Biochemist: The target is hypoxanthine phosphoribosyltransferase from Lentisphaerota, possibly one domain of it, and the binder is a 65-residue minibinder.
Target sequence: MEILCSTAAVQQRVQELGREITEFYRDKPLTLLALLNGAMFFATDLARAIDLEMHIDSIAVSSYAGQQSSGRIALRGDCKLPVTGRHLLLVDGVLDTGLTLTTVADLLRARGALSVRTCVLAEKIHPRPVGMHPADWCGFKLPDRFLVGCGMDAAERYRQLPYIAALD
Starting binder, our first parent: SEELTPEERERREEMRGLKDVLRKVGFTAELEGDRVIIDVQDYLKVDREKLRRALEEFYRERRRR

The predicted pose of the binder on its target:
């Protein structure tokens, strides 16, 4: 295991992101939507770093039938809060290809969100499919390695680590 | 309970319609209760503008009901 981002570096970066997001949403009511489980720890820390009143909800995006690497996900009809008329900040732990995040964001826009912006803790450095865009805010751009910590896992392990590490 | 509330029935109708729209644009989409199961890899194969327009029309029509 090689530590790529120390606990202190992660904490500092989350505070920087919080300040940037605070400024962006100062005049827009903010709803933060966390993609669970990957965003579990990062979204909590980020929300506490944003100096704004906000609504917080989550969307569970799960592997279907134990096929975690297949890209199959289950979409439910609702989060607790109505989406229509809201400015949404969609939060995930890692951006790899961007497929899940882009798909969820498009669905939220179609349901009537006023805006959808995205924030990820880690973005892997590698070529992405045509039409996949980086997140609106990114904590760290990291090598294309097997990342754990701050919510990122290996078989649901290591999510609680306060730093980002590579297992490979 | 044995019967769905009006809200639960509306949600299931929404998910059925969503599944149909996704299939029309090229997703492998299945309905399971109040959930739509999709393969996000299909996003690479579909016309994204066609997807966006179809979803917008679907939800626009639902808001009119």
């Amino acid at each position: 295991m090689e530590i790529l981002c120390s606990t202190a570096a992660v904490q500092q970066r989350v505070q920087e992101l919080g300040r940037e997001i605070t400024e962006f949403y100062r005049d827009k009511p903010l709803t933060l939507l966390a993609l669970l489980n990957g965003a579990m720890f990062f979204a909590t820390d980020l929300a506490r770093a944003i100096d704004l009143e906000m609504h917080i909800d989550s969307i569970a995006v799960s592997s279907y039938a134990g096929q975690q690497s297949s890209g199959r996900i289950a979409l439910r009809g609702d989060c607790k809060l109505p989406v229509t008329g809201r400015h949404l900040l969609l939060v995930d732990g890692v951006l790899d290809t961007g497929l899940t995040l882009t798909t969820v964001a498009d669905l939220l826009r179609a349901r009537g969100a006023l805006s959808v912006r995205t924030c990820v803790l880690a973005e892997k450095i590698h070529p992405r499919p045509v039409g996949m865009h980086p997140a609106d805010w990114c904590g760290f751009k990291l090598p294309d390695r097997f990342l754990v910590g701050c919510g990122m896992d290996a078989a649901e392990r290591y999510r609680q680590l306060p730093y980002i590490a590579a297992l490979d | 309970s044995e019967e769905l509330t009006p809200e639960e029935r509306e949600r299931r109708e929404e998910m059925r319609g969503l599944k149909d729209v996704l299939r029309k644009v090229g997703f492998t989409a299945e309905l399971e209760g109040d959930r739509v199961i999709i393969d996000v890899q299909d996003y690479l194969k579909v016309d994204r503008e066609k997807l966006r327009r179809a979803l917008e029309e679907f939800y626009r029509e639902r808001r009119r009901r």
The structures here are computed models, and each change in binding was judged by a prediction model's confidence in the interface, not at the bench. Round one is Val21 to Ile, in the binder's helix 1, where Val21 has no steady contact with the target. What's the predicted binding outcome?

Structural biologist: No meaningful shift is predicted, so the starting design remains the parent. Ile21 doesn't touch the target either. The binder's Asp34 now lies near the target's Asp78, two like charges, but with no contact at position 21 itself, one greasy side chain probably just replaces another.

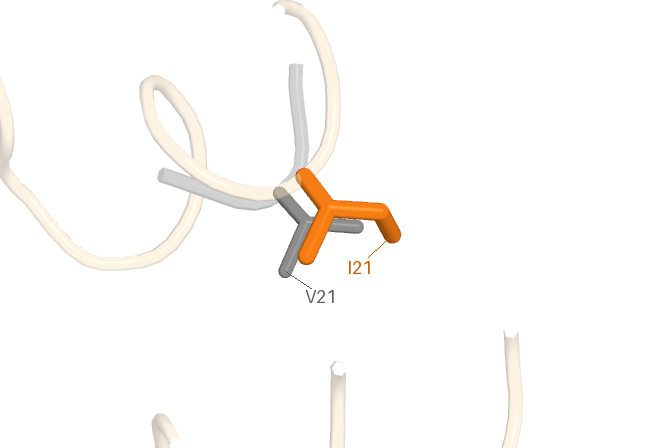
Val21 to Ile, with the old side chain in gray and the new one in orange; no residue of the target, which is shown in blue in these close-ups, is near enough to be drawn. In every panel, a dashed line is a polar contact in that particular model; the description keeps to bonds found in a majority of the models.

Biochemist: Round two combines three changes: Glu32 to Gln in strand 1, Ile38 to Val in strand 2, and Val40 to Ala at the start of helix 2. Glu32 hydrogen-bonds to the target's Tyr64. Ile38 pairs backbone to backbone with Ile73 and rests on Ile73 and Leu75. Val40 pairs the same way with Gly71 and covers Gly71, Ile73 and Leu99. Would this set likely compromise the hold of the binder on the target?

Structural biologist: Yes, the model expects a weaker hold, and the parent stays. Gln32 loses the hydrogen bond and only grazes Tyr64, while Val38 keeps its contacts. Ala40 keeps its backbone bond but no longer reaches Ile73. Arg48 gains a salt bridge with the target's Asp106, evidently not enough to compensate. Lost greasy surface may be part of the cause, but the three changes can't be separated here.

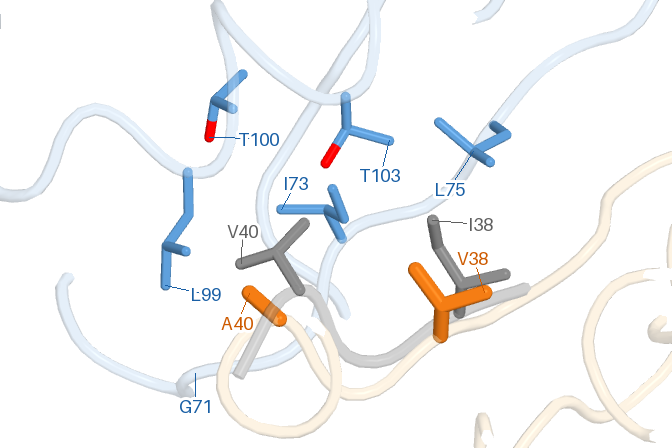
Val40 to Ala and Ile38 to Val, with target residues Gly71, Ile73, Leu75, Leu99, Thr100 and Thr103.

Biochemist: Round three is Met15 to Phe in helix 1, with Leu55 to Phe and Glu56 to Tyr in helix 3. Met15 lies against the target's Arg76 and Gly77, Leu55 against Leu107, and Glu56 only brushes Ala110. Claim: this variant is a better binder than the parent. Agree or disagree?

Structural biologist: Disagree; it is predicted to bind worse, and the parent stands. The model doesn't place the three new side chains reliably, so there are no contacts to explain the loss. All three are bulky aromatics, and fitting them in together may be difficult, but that is only a guess.

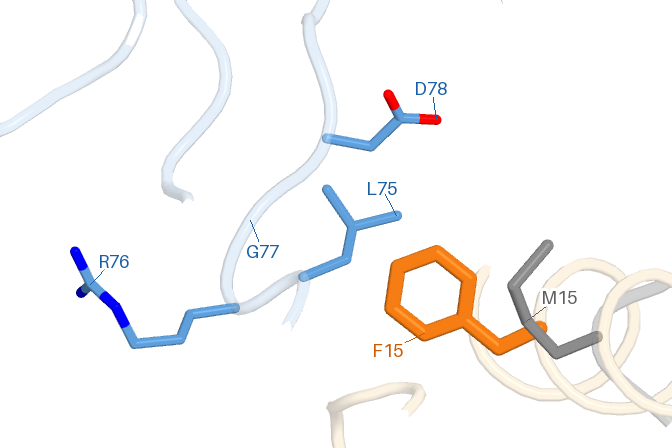
Met15 to Phe, with target residues Leu75, Arg76, Gly77 and Asp78.

Biochemist: Round four is Arg11 to Lys and Leu18 to His, both in helix 1, plus Arg35 to Leu in strand 2. Arg11 contacts the target's Gly77 and Asp78, Leu18 barely meets Leu107, and Arg35 lies along Ala74 and Arg76. What's the predicted outcome?

Structural biologist: A reduction, so the parent is unchanged. Again the new side chains have no dependable placement, and the contacts can't say why. Arg11 to Lys at least preserves the positive charge, but nothing here shows which change does the harm.

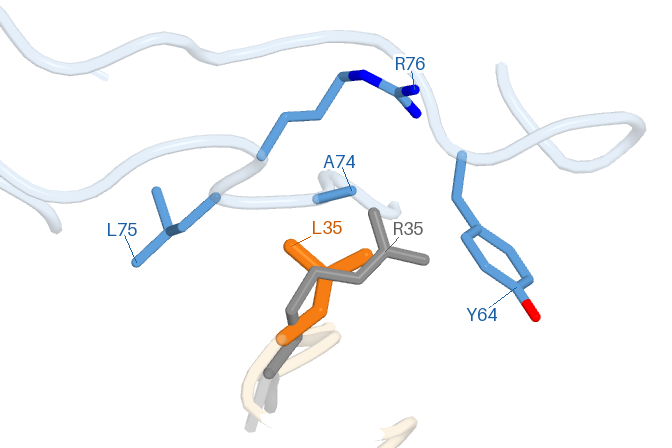
Arg35 to Leu, with target residues Tyr64, Ala74, Leu75 and Arg76.

Biochemist: Round five is a single change, Tyr59 to Phe in helix 3. Tyr59 sits against the target's Ala110 and Arg111. Would losing the hydroxyl likely compromise the hold?

Structural biologist: Unlikely; the predicted hold stays about the same, and the parent is kept. Phe59 rests on the same two residues. The hydroxyl made no hydrogen bond to the target in the model, so the aromatic ring probably does most of the work.

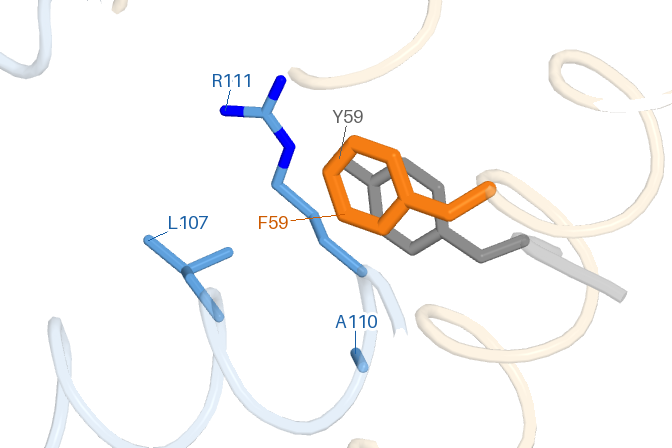
Tyr59 to Phe, with target residues Leu107, Ala110 and Arg111.

Biochemist: Round six is Arg52 to Met, also in helix 3. Arg52 has no steady contact with the target. Claim: the Met52 variant is a better binder than the parent. Agree or disagree?

Structural biologist: Agree; it is predicted to bind far better, and it becomes the new parent. Met52 settles against the target's Asp106 and Ala110. Nearby, Arg48 now forms a salt bridge with Asp106, though it also comes close to the like-charged Arg109. The likely gain is that an idle charged side chain gives way to a greasy one that makes contact.

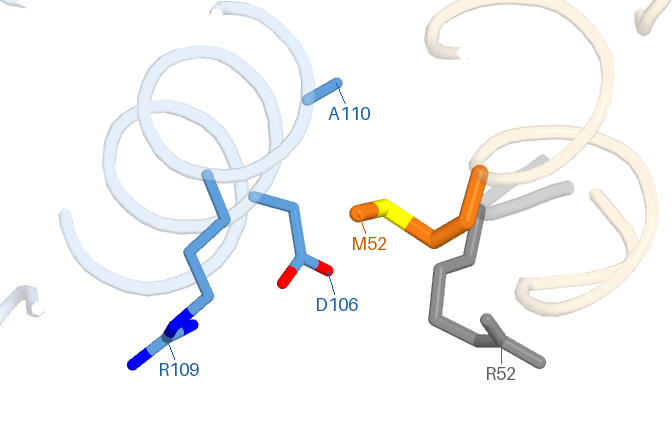
Arg52 to Met, with target residues Asp106, Arg109 and Ala110.

Biochemist: Round seven, on the Met52 parent, is Ile38 to Met in strand 2. Ile38 has its backbone pairing with the target's Ile73 and covers Ile73 and Leu75. What's the predicted outcome?

Structural biologist: An improvement, and Met38 joins Met52 in the parent. The backbone pairing and both old contacts survive, and the side chain now also meets Thr103. Tyr43 gives up its contact with Leu99. Methionine's longer side chain probably accounts for the extra reach.

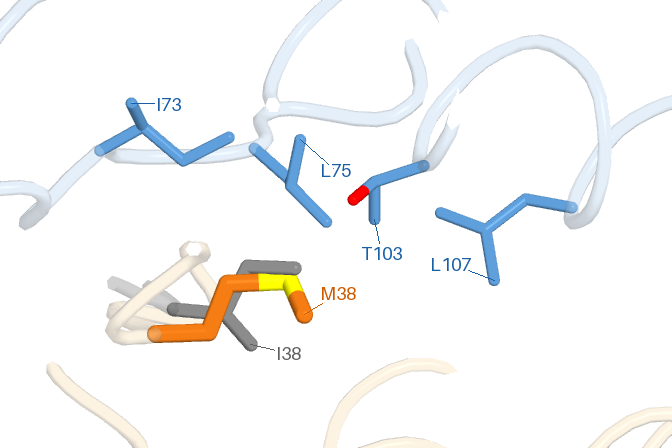
Ile38 to Met, with target residues Ile73, Leu75, Thr103 and Leu107.

Biochemist: Round eight is Glu32 to Leu in strand 1, this time alone. Glu32 hydrogen-bonds to the target's Tyr64 and lies against it. Would the change likely compromise the hold?

Structural biologist: Unlikely; the hold is predicted to stay about the same, so the parent keeps Glu32. Leu32 loses the hydrogen bond and hardly meets Tyr64. Arg11 also leaves Gly77, and Arg35 leaves Ala74. That bond seems to add little to the predicted binding, perhaps because it is a lone polar contact.

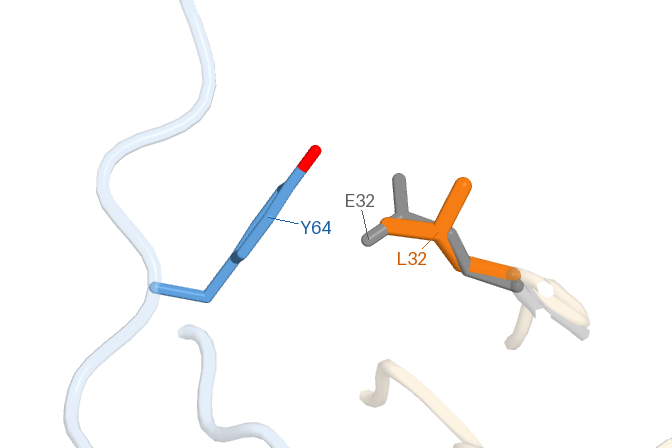
Glu32 to Leu, with target residue Tyr64.

Biochemist: Round nine is Met15 to Tyr in helix 1. In the current parent, Met15 just grazes the target's Arg76. Claim: the Tyr15 variant is a better binder than the parent. Agree or disagree?

Structural biologist: Disagree; it is predicted to bind worse, and the parent stays. Tyr15 actually makes fuller contact with Arg76, but Arg11 loses Gly77 and Met38 loses Thr103. The bulkier ring may cost more around it than it earns.

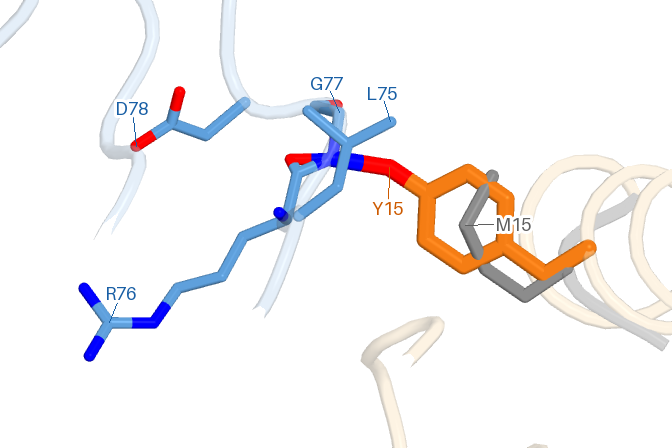
Met15 to Tyr, with target residues Leu75, Arg76, Gly77 and Asp78.

Biochemist: Round ten is Leu44 to Lys in helix 2. Leu44 nestles against the target's Leu99 and Pro129. What's the predicted outcome?

Structural biologist: A reduction, and Leu44 stays in the parent. Lys44 touches the same two residues, so the contact list alone doesn't show the loss. The likely problem is a charged group placed against a greasy patch that offers it no partner.

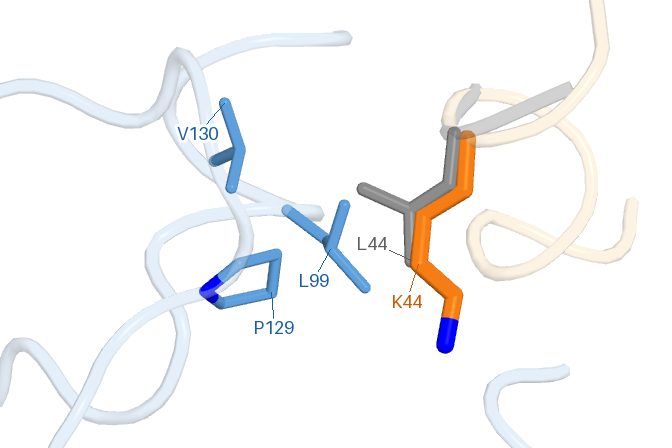
Leu44 to Lys, with target residues Leu99, Pro129 and Val130.

Biochemist: Round eleven is Val36 to Asn in strand 2. Val36 pairs backbone to backbone with the target's Leu75. Would Asn36 likely compromise the hold?

Structural biologist: Yes, a weaker hold is predicted, and the parent is unchanged. The pairing with Leu75 persists, while Arg11 loses Gly77. Asparagine generally suits a strand less well than valine, and it is polar beside a leucine; either could explain the drop.

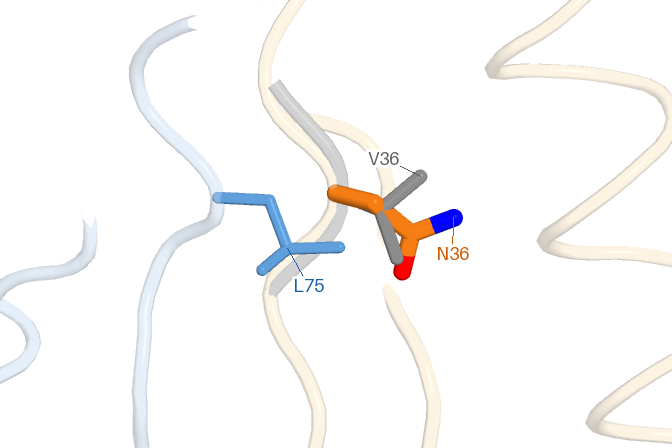
Val36 to Asn, with target residue Leu75.

Biochemist: Round twelve is Arg63 to Glu, near the end of helix 3. Arg63's side chain hydrogen-bonds to the backbone of the target's Arg111. Claim: the Glu63 variant is a better binder than the parent. Agree or disagree?

Structural biologist: Disagree; the prediction puts it about equal, so Arg63 remains. Glu63 hydrogen-bonds to the target's Thr84 instead, and Arg11 drops Gly77. One polar contact seems to have been traded for another.

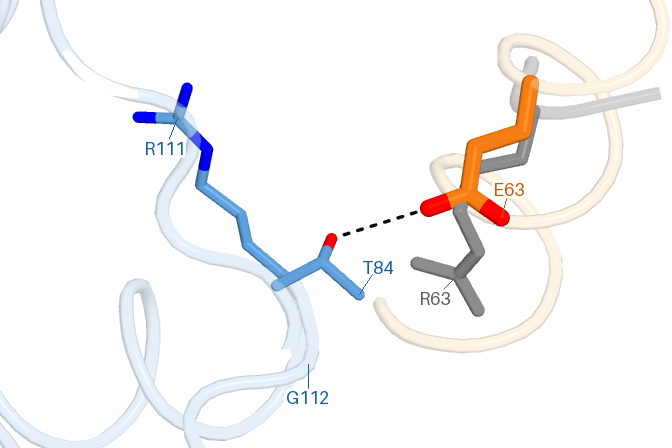
Arg63 to Glu, with target residues Thr84, Arg111 and Gly112.

Biochemist: Round thirteen is Val40 to Ser, at the start of helix 2. Val40 pairs with the backbone of the target's Gly71 and covers Gly71, Ile73, Leu99 and Thr103. What's the predicted outcome?

Structural biologist: A reduction, and the parent keeps Val40. Ser40 retains the backbone pairing, and its side chain adds a hydrogen bond to Gly71's backbone. Yet it holds on to Leu99 while losing Ile73 and Thr103, and Arg11 again leaves Gly77. The lost greasy contact probably outweighs the added polar one.

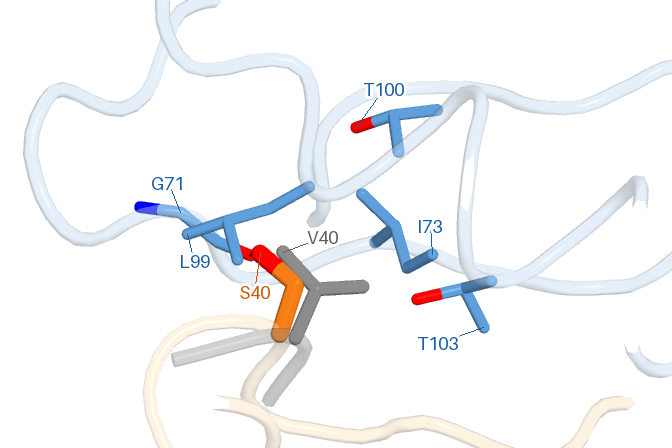
Val40 to Ser, with target residues Gly71, Ile73, Leu99, Thr100 and Thr103.

Biochemist: Round fourteen changes Val36 to Tyr in strand 2, and Met52 to Asn and Leu55 to Phe in helix 3. Val36 pairs with the target's Leu75, Met52 covers Asp106, Arg109 and Ala110, and Leu55 covers Leu107 and Ala110. Would this set likely compromise the hold?

Structural biologist: Yes, and severely, by the prediction; the parent stands. None of the new side chains is placed reliably, so the contacts can't divide the blame. Replacing greasy Met52 with a polar side chain is a plausible contributor, no more than that.

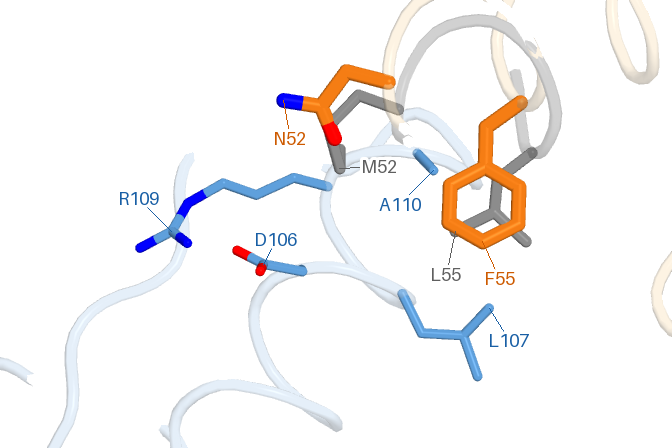
Met52 to Asn and Leu55 to Phe, with target residues Asp106, Leu107, Arg109 and Ala110.

Biochemist: Round fifteen is Glu56 to Gln in helix 3. Glu56 rests on the target's Ala110. Claim: the Gln56 variant is a better binder than the parent. Agree or disagree?

Structural biologist: Disagree; it's predicted to be about equal, and Glu56 stays. Gln56 rests on Ala110 just as before, though Arg11 loses Gly77. The negative charge apparently matters little against a small, uncharged alanine.

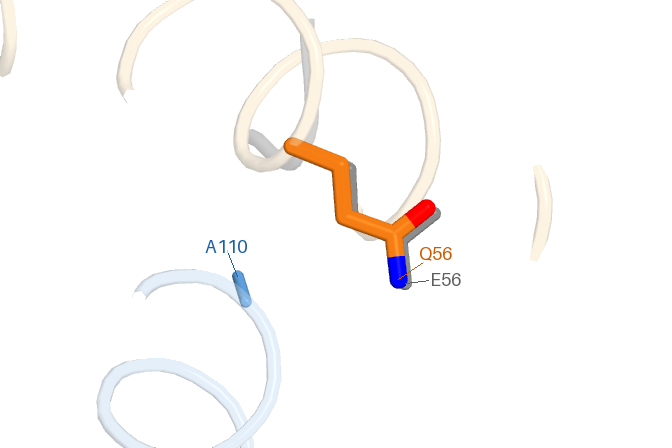
Glu56 to Gln, with target residue Ala110.

Biochemist: Round sixteen combines Arg35 to Gln in strand 2, Gln41 to Arg in helix 2, and Glu56 to Arg in helix 3. Arg35 lies on the target's Ala74 and Arg76, with its charge close to Arg76's. Gln41 barely reaches Gly71 and Leu99, and Glu56 rests on Ala110. What's the predicted outcome?

Structural biologist: An improvement, and all three changes enter the parent. Gln35 still contacts Arg76, now without the like charge, but gives up Ala74. Arg41's side chain hydrogen-bonds to the backbone of Ser70 and covers Ser70 and Gly71. Arg56 stays on Ala110. Arg11 loses Gly77, and Met38 loses Leu75. Less repulsion and a new hydrogen bond may both help, but the three weren't tested apart.

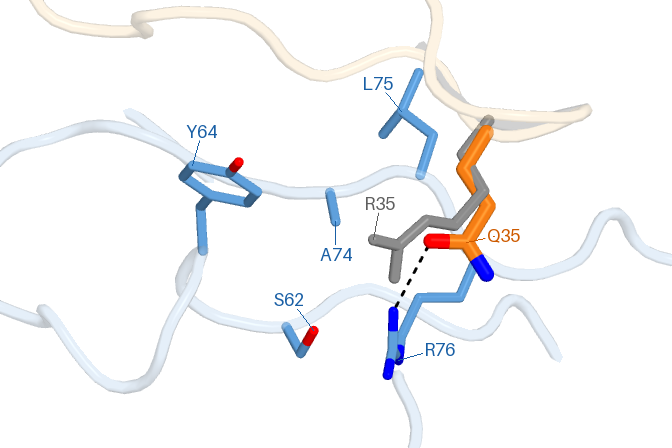
Arg35 to Gln, with target residues Ser62, Tyr64, Ala74, Leu75 and Arg76.

Biochemist: No changes remain to discuss. Which design comes out best, and what does this target want from a binder?

Structural biologist: The round sixteen design is the best overall, and it is predicted to bind far better than the start. It carries Gln35, Met38, Arg41, Met52 and Arg56.
Best design: SEELTPEERERREEMRGLKDVLRKVGFTAELEGDQVIMDVRDYLKVDREKLMRALREFYRERRRR

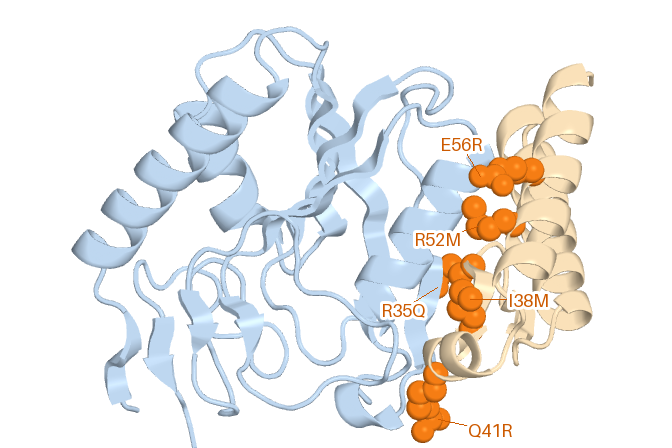
The whole final complex, with the target in pale blue, the binder in pale orange, and the side chains that differ from the start as orange spheres.

The predictions favor a binder strand running along the target's residues 71 to 75, with greasy side chains beside it. Position 36 prefers valine to asparagine, and position 38 prefers methionine to isoleucine. Position 40 wants valine rather than serine, and position 44 leucine rather than lysine, since both face greasy surface around Leu99.

On helix 3, position 52 wants methionine, not arginine, against Asp106 and Ala110. Leu55 is best left alone: phenylalanine there appeared only in losing sets, so the evidence is indirect. Tyr43 and Arg48 both engage Asp106 in the final model and look worth keeping, though neither was tested.

Polar side chains suit the edges. Gln35 beside Arg76 and Arg41 beside Ser70 arrived in a winning set, so their separate worth is unknown. Positions 32, 59 and 63 each tolerated a single swap, as did 56, where glutamine matched glutamate.

What to avoid is charge or polarity on the greasy patch, and a bulky aromatic at position 15, where tyrosine alone did worse. And don't chase every contact: Arg11's touch on Gly77 vanished in losing, neutral and winning rounds alike, so it is a poor guide.